A valine on an exposed strand sat at the centre of the site, offering both its backbone and its side chain to a nanobody. It belonged to the target, a DUF2703 domain-containing protein from Natrialbaceae. All structures and binding effects described here were computed, not measured.

Target sequence: MTPETDARAHPNVDVETMSPDAYRTRTLRVDFLFLDRNDCDRCSGTEDSLHRAIDRLAPLFDDLGVEIVVRNVRVETAADARRTRLASSPTIRIDGRDVQPAIDESPCNSCSDLCGGETGVDCRTWLFDGERHSRAPVALLVDALLRAAFSDRWERYGTRERDAETGDPYRLPENLRTFFEATERGQGGENETEPCC

Starting nanobody: QVQLVETGGGLVQAGGSLRLSCAASGNTSGINAMGWYRQAPGKQRELVAAIKSSNVKIYADSVQGRFTISRDNAKNAVYLQMNSLTPEDTAVYFCNAKRTPSVIGAEDADYWGQGTQVTVSS

Structure prediction before any mutation:
């Protein structure tokens, strides 16, 4: 019979609940939706930003078992726009969620010298760090990719630690008490050797 | 100078499969992405699939779930497995290699293969 007072007993941690499968079988789906136009520098700039963000994160995500798959969605017709529910060009969705659901737009220049003539469609502007941007900043997209991949995992890590005034009193774990008592005996003696741990 | 050689095209019935191969030779250092574009008669060349040196895969929405891109680094080769083919997939397929991070636009710095015909009969 194993004594219940075994000094080596520690709080139970089920190693199986920390399985690598819980961390490794995730595909992050990124959709880049854009109107079919020949001269949209803002769309190209945002697409460049997206790939820069992906390239910065891909090695990390690979280590963590997160695969990134990108889908390019060219919106050619009003029927395409209805099918995809496009609200503004370009749109970036991660697992179907717009990285910035609030829509903000400004006129796109379809011709550099057009004066008094017809303008093209409005293009998406991006709000980041209190400023408007004509192309999505790389940092905005890095932030969105990280949140999409990991945000619900953090909530599984327990509650924030708080001082004792607002919660249960802190109790020094037995293992730590033993360690600190051994350290105090070593410091109070004339022995030069390290106390046991 | 990079040379790209495609193989694996041909005639297949609808619902069938083909596997395209592209081997790169020459100065392949610094290639950021390799992939496949296609061009049907009277249409613009369009991206089909690409794989980045980071292993990130990009697909046109029209082929997502049917086509799979893969890479063999030892052979400097990329492969496109094409399943559930339809006549709308009929085109000349071009291997492409890029040193730039973007894969949507074609640029002068891109390298292209000669193309391989894929024909899907009904």
């Amino acid at each position: 019979m194993t004594p219940e007072t075994d000094a080596r007993a520690h709080p139970n941690v089920d190693v199986e609940t920390m399985s690598p499968d819980a961390y490794r079988t995730r595909t992050l789906r990124v959709d880049f939706l854009f109107l079919d136009r020949n001269d949209c520098d803002r769309c190209s700039g945002t697409e460049d930003s997206l790939h820069r963000a992906i390239d910065r994160l891909a090695p990390l995500f690979d280590d963590l078992g997160v695969e990134i798959v990108v889908r390019n969605v060219r919106v050619e017709t009003a029927a395409d726009a209805r099918r995809t529910r496009l609200a503004s060009s370009p749109t970036i969705r991660i697992d179907g969620r717009d990285v910035q659901p609030a829509i903000d737009e400004s006129p796109c220049n379809s011709c550099s010298d057009l004066c008094g003539g017809e303008t093209g469609v409005d293009c998406r502007t991006w709000l980041f760090d209190g400023e408007r941007h004509s192309r999505a900043p790389v940092a905005l997209l890095v932030d969105a990719l990280l949140r999409a991949a990991f945000s619900d995992r953090w909530e599984r890590y327990g509650t924030r630690e708080r001082d004792a005034e607002t919660g249960d009193p802190y109790r020094l774990p037995e293992n730590l008490r033993t360690f600190f008592e051994a350290t105090e005996r070593g410091q109070g003696g004339e022995n030069e050797t390290e106390p046991c741990c | 100078q990079v040379q790209l050689v495609e193989t694996g095209g041909g005639l297949v019935q609808a619902g069938g499969s083909l596997r395209l191969s592209c081997a790169a030779s020459g100065n392949t250092s610094g290639i950021n992405a390799m992939g496949w574009y296609r061009q049907a008669p009277g249409k613009q060349r369009e991206l089909v699939a690409a794989i980045k040196s980071s292993n990130v895969k990009i697909y046109a929405d029209s082929v997502q779930g049917r086509f799979t891109i893969s890479r063999d680094n030892a052979k400097n080769a990329v492969y496109l497995q094409m399943n559930s083919l339809t006549p709308e997939d009929t085109a000349v397929y071009f291997c492409n290699a890029k040193r730039t991070p973007s894969v949507i636009g074609a640029e002068d710095a891109d390298y292209w293969g000669q193309g391989t015909q894929v024909t899907v009969s009904s």

Numbering runs sequentially along each chain, with no antibody scheme. Initially, binder residues Lys57 and Tyr59 in CDR2 and Asp61 in the framework paired their backbones with that valine, Val70, or with target Asn72, while CDR3 reached target Glu47. Each variant was made from the best design so far, the baseline, and compared with it.

## Variant 1: position 102

Valine was put in place of Ser102, which hydrogen-bonded to target Glu47. With this mutation, predicted binding stayed about level, and the baseline stood. Valine found no lasting contact, suggesting that the hydrogen bond contributed little.

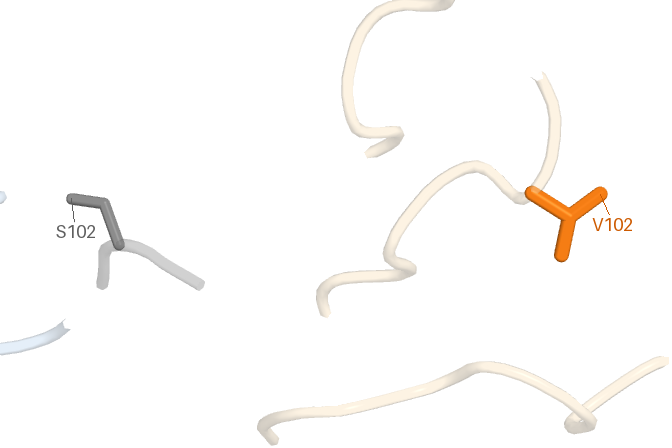
Valine (orange) in place of Ser102 (gray, overlaid on the new pose), with no target residue, blue in close-ups, near enough to draw. The close-ups each come from a single predicted structure, whose polar contacts are dashed; the text goes by what most predictions agree on, which may be fewer bonds.

## Variant 2: positions 59 and 103

Phenylalanine went in place of Tyr59, which lay against target Val69, and arginine in place of Val103, which grazed target Glu47 and His51. The modelled interface bound much as before, and neither was kept. Phe59 preserved the tyrosine's contacts, so the hydroxyl seemed dispensable. Arg103 had no stable partner.

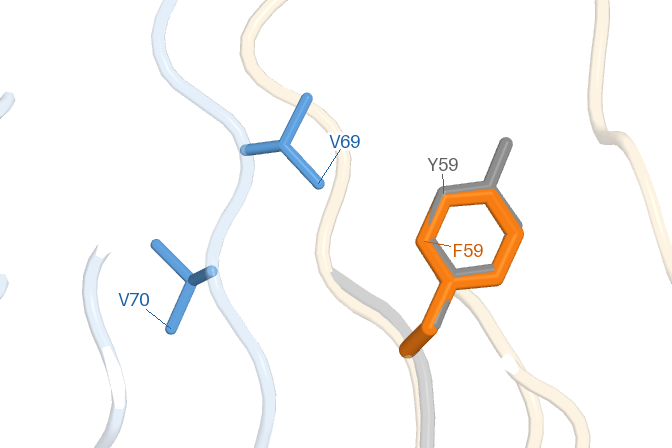
Phenylalanine in place of Tyr59, with target Val69 and Val70.

## Variant 3: position 103

Isoleucine was tried in place of Val103, still only brushing target Glu47 and His51. This variant was predicted to bind better and became the baseline. Ile103 rested on target His51 and made a backbone hydrogen bond to Glu47. Binder Pro101 reached target Arg52, and binder Ile104 reached target Phe34. The added carbon probably helped seat CDR3.

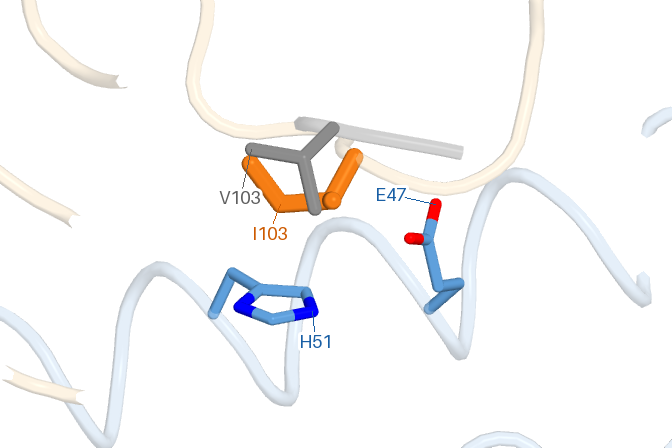
Isoleucine in place of Val103, with target Glu47 and His51.

## Variant 4: positions 58 and 102

Leucine in place of Ile58, which touched target His51 and Val70, accompanied valine in place of Ser102, the partner of target Glu47. According to the model, the pair likely diminished binding greatly, and it was dropped. Leu58 lost target His51, and binder residues 102 and 103 lost their hydrogen bonds to Glu47. Since Val102 had been tolerated earlier, leucine's different branching was the likelier cause.

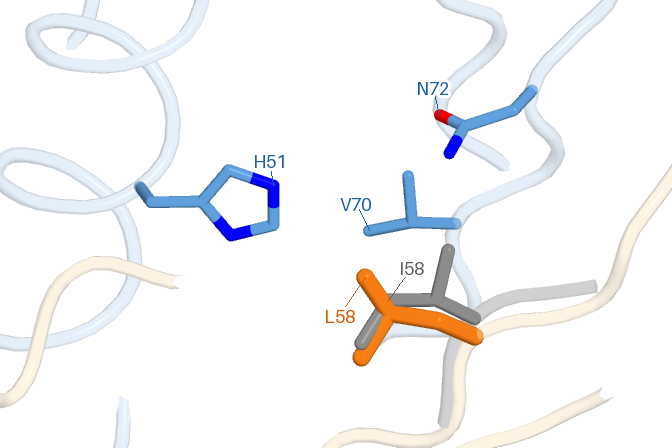
Leucine in place of Ile58, with target His51, Val70 and Asn72.

## Variant 5: positions 59 and 103

Isoleucine went in place of Tyr59, beside target Val69, and leucine in place of Ile103, which contacted target Glu47 and His51. The variant was predicted to engage about as strongly as the baseline, which remained. Ile59 kept the backbone pairing and leaned on target Arg71, while Leu103 retained target His51. Both positions apparently accepted other hydrophobic side chains.

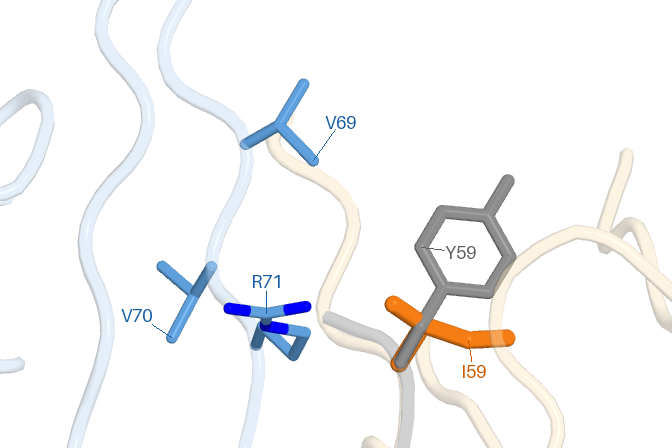
Isoleucine in place of Tyr59, with target Val69, Val70 and Arg71.

## Variant 6: positions 32 and 59

Serine in place of Asn32, a CDR1 residue skimming target Asp55, was combined with asparagine in place of Tyr59, next to target Val69. Predicted affinity fell, and both were discarded. Ser32 made no lasting contact, and Asn59 kept its backbone bonds but lost target Val69. Reduced nonpolar surface may have been responsible, although neither mutation was tested alone.

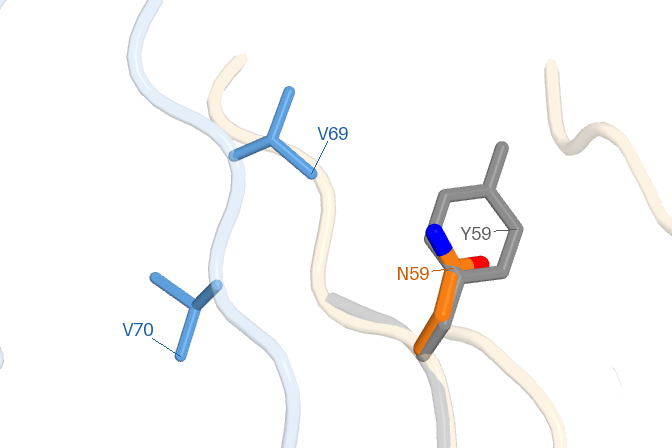
Asparagine in place of Tyr59, with target Val69 and Val70.

## Variant 7: positions 57 and 104

Tryptophan went in place of Lys57, which now made only backbone contact with target Val70. Phenylalanine went in place of Ile104, which touched target Phe32, Phe34, Glu47 and Asn72. With both mutations, predicted binding went up, giving a new baseline.

The pose shifted. Trp57 lay across target Glu67 and Val69 and extended the backbone pairing to Ile68. Binder Ser54 and Asn55 gained hydrogen bonds to target Asp62 and Ala58, respectively. Phe104 had no stable contact, and binder Ile58 and Tyr59 left target His51 and Val69. The gain therefore seemed to lie around the CDR2 turn, though either mutation could have prompted the shift.

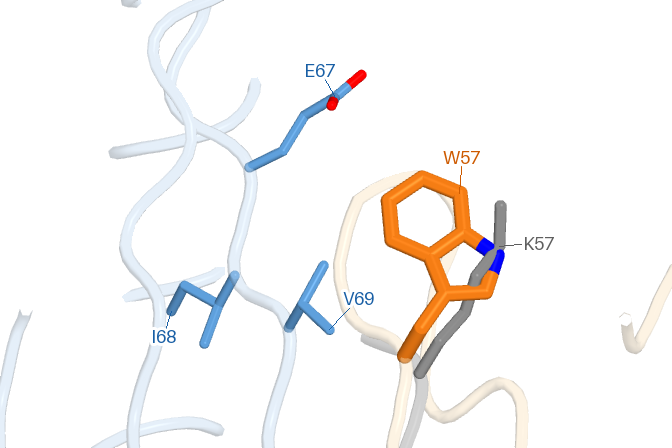
Tryptophan in place of Lys57, with target Glu67, Ile68 and Val69.

## Variant 8: position 57

Isoleucine was put in place of Trp57, which covered target Glu67 and Val69. The modelled interface bound far worse, so tryptophan stayed. Ile57 kept only its backbone pairing with target Val70, and binder Ser54 and Asn55 lost their recent gains. Some older contacts returned without compensating. The broad indole probably held the CDR2 turn against the target in a way that a smaller hydrophobic group could not.

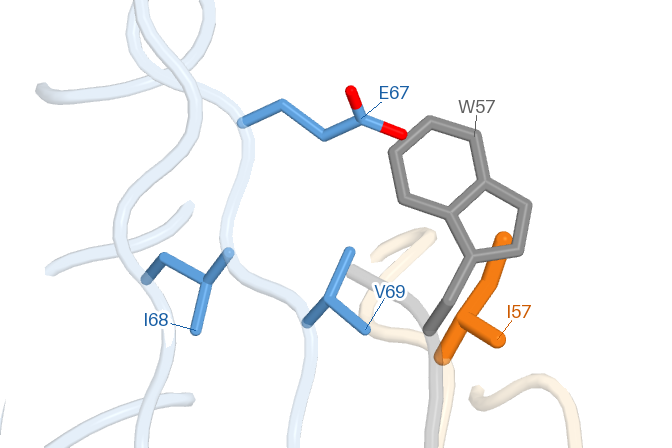
Isoleucine in place of Trp57, with target Glu67, Ile68 and Val69.

## Variant 9: positions 53 and 56

Aspartate went in place of Ser53, which grazed target Ala58, and isoleucine in place of Val56, which sat against target Ile54 and Ile68. The variant was predicted to bind worse and was dropped. In a shifted pose, Asp53 lay near target Asp55, and Ile56 exchanged target Ile68 for Ala58. Charge repulsion, extra bulk or both could explain the loss.

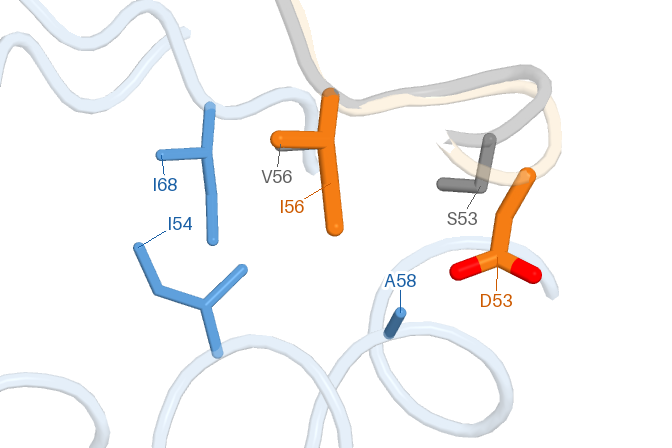
Isoleucine in place of Val56 and aspartate in place of Ser53, with target Ile54, Ala58 and Ile68.

## Variant 10: position 52

Isoleucine was tried in place of Lys52, which formed a salt bridge with target Asp55. The model indicated that this likely diminished binding, so lysine stayed. Ile52 scarcely reached target Ile54 and Asp55. Binder Asn32 gained a hydrogen bond to that aspartate, apparently a poor substitute for a complementary charge.

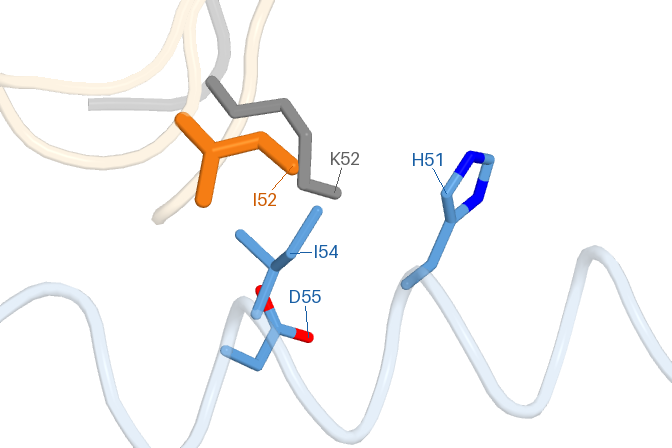
Isoleucine in place of Lys52, with target His51, Ile54 and Asp55.

## Variant 11: position 55

Methionine went in place of Asn55, which hydrogen-bonded to the target backbone at Ala58 and Val66. The variant was predicted to engage far less strongly than the baseline and was rejected. Met55 preserved contacts with target Asp62, Glu67 and Ile68 but lost those hydrogen bonds. The amide thus appeared to be an anchor that methionine, with no side-chain donor, could not replace.

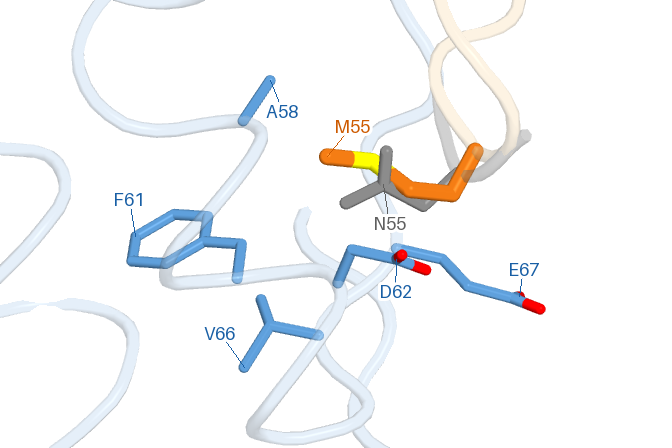
Methionine in place of Asn55, with target Ala58, Phe61, Asp62, Val66 and Glu67.

## Variant 12: positions 53 and 59

Threonine was put in place of both Ser53, lightly touching target Ala58, and Tyr59, backbone-paired with target Val70 and Asn72. Predicted affinity fell sharply, and neither was kept. The contacts were unchanged and did not explain the loss.

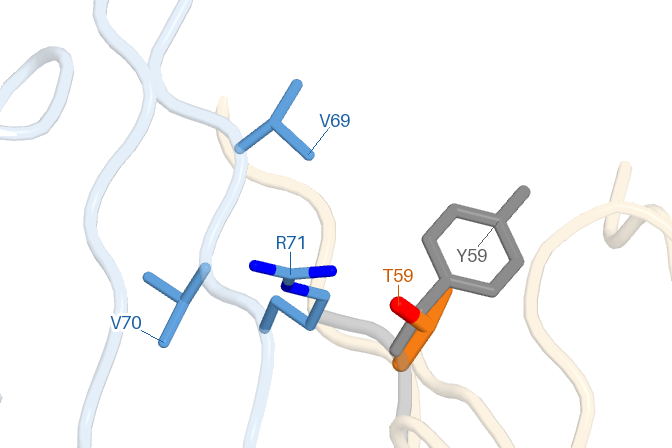
Threonine in place of Tyr59, with target Val69, Val70 and Arg71.

## Variant 13: positions 57 and 58

Isoleucine in place of Trp57, which spanned target Glu67 and Val69, accompanied valine in place of Ile58, which rested on target Val70. With these mutations, predicted binding went far down, and the baseline stood. The pose shifted and Val58 still met target Val70, but the indole's contacts vanished. Removing tryptophan was probably sufficient, given variant 8.

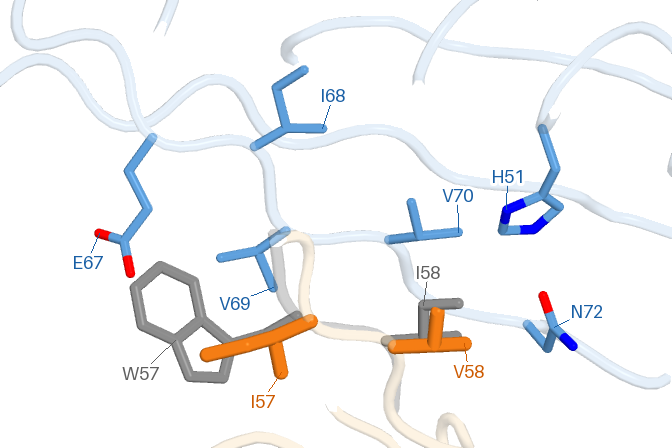
Isoleucine in place of Trp57 and valine in place of Ile58, with target His51, Glu67 to Val70, and Asn72.

## Variant 14: positions 57 and 101

Isoleucine again went in place of Trp57, over target Glu67 and Val69, now with methionine in place of Pro101, which had no lasting contact. The modelled interface bound far worse, and both were discarded. Met101 reached target Asp55, which seemingly could not offset the CDR2 turn losing its hydrogen bonds to target Ala58 and Asp62.

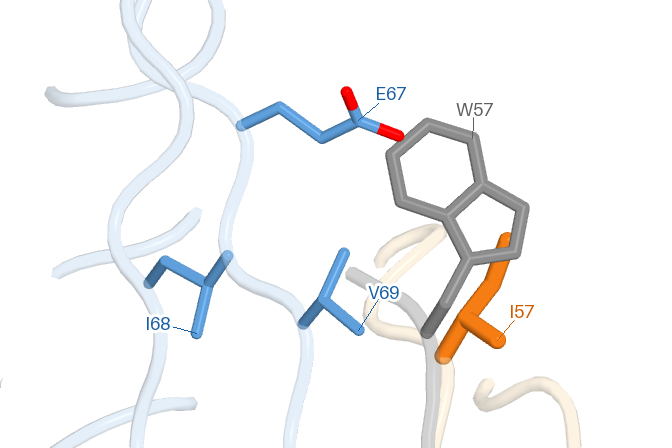
Isoleucine in place of Trp57, beside target Glu67, Ile68 and Val69.

## Variant 15: positions 57 and 107

Isoleucine in place of Trp57, on the same target strand, was paired with aspartate in place of Glu107, a CDR3 residue without a stable partner. This variant was predicted to bind far worse and was dropped. Asp107 also found no partner, and the losses at the CDR2 turn recurred, again implicating the missing tryptophan.

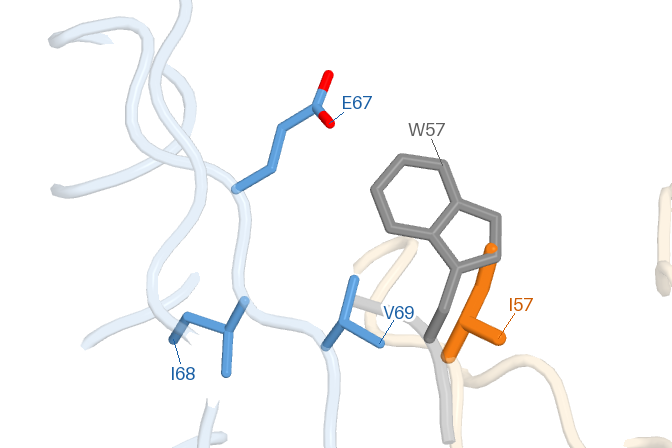
Isoleucine in place of Trp57, near target Glu67, Ile68 and Val69.

## The resulting design

Variant 7 was the best overall, carrying tryptophan in place of Lys57, isoleucine in place of Val103 and phenylalanine in place of Ile104. It was predicted to bind better than the starting nanobody, with moderate confidence in the modelled interface.

Final sequence: QVQLVETGGGLVQAGGSLRLSCAASGNTSGINAMGWYRQAPGKQRELVAAIKSSNVWIYADSVQGRFTISRDNAKNAVYLQMNSLTPEDTAVYFCNAKRTPSIFGAEDADYWGQGTQVTVSS

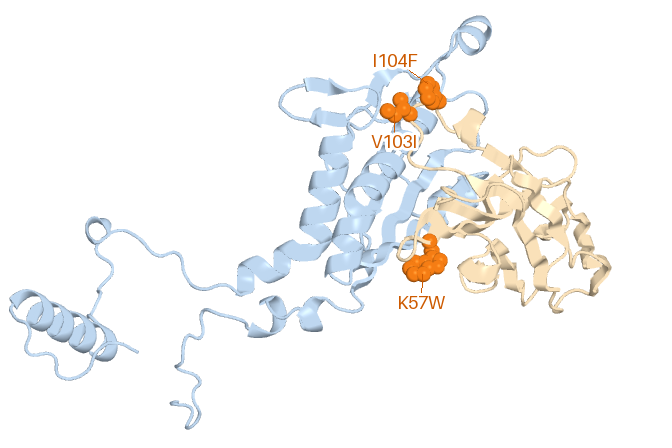
The final complex, with the target pale blue, the binder pale orange and the side chains that differ from the start as orange spheres.

## What the predictions favored

The predictions favored a CDR2 paired with the target strand from Ile68 to Asn72. Single mutations supported a broad aromatic at binder position 57, an amide at 55 for the target backbone, and a positive charge at 52 facing target Asp55. Paired mutations pointed less firmly to binder Ser53, Val56, Ile58 and an aromatic or hydrophobic residue at 59. Ile103 helped in the earlier pose, but CDR3 made no stable contact in the final one.

Binder Ser54 hydrogen-bonded to target Asp62. The framework added salt bridges from Lys43 to target Glu76, Glu46 to target Arg74, and Asp61 to target Arg71 and Arg83, although none of these binder positions was varied.

The predictions argued against aliphatic replacements for binder Lys52, Asn55 or Trp57. More tentatively, they disfavored an acid at 53, leucine at 58 and small polar residues at 59.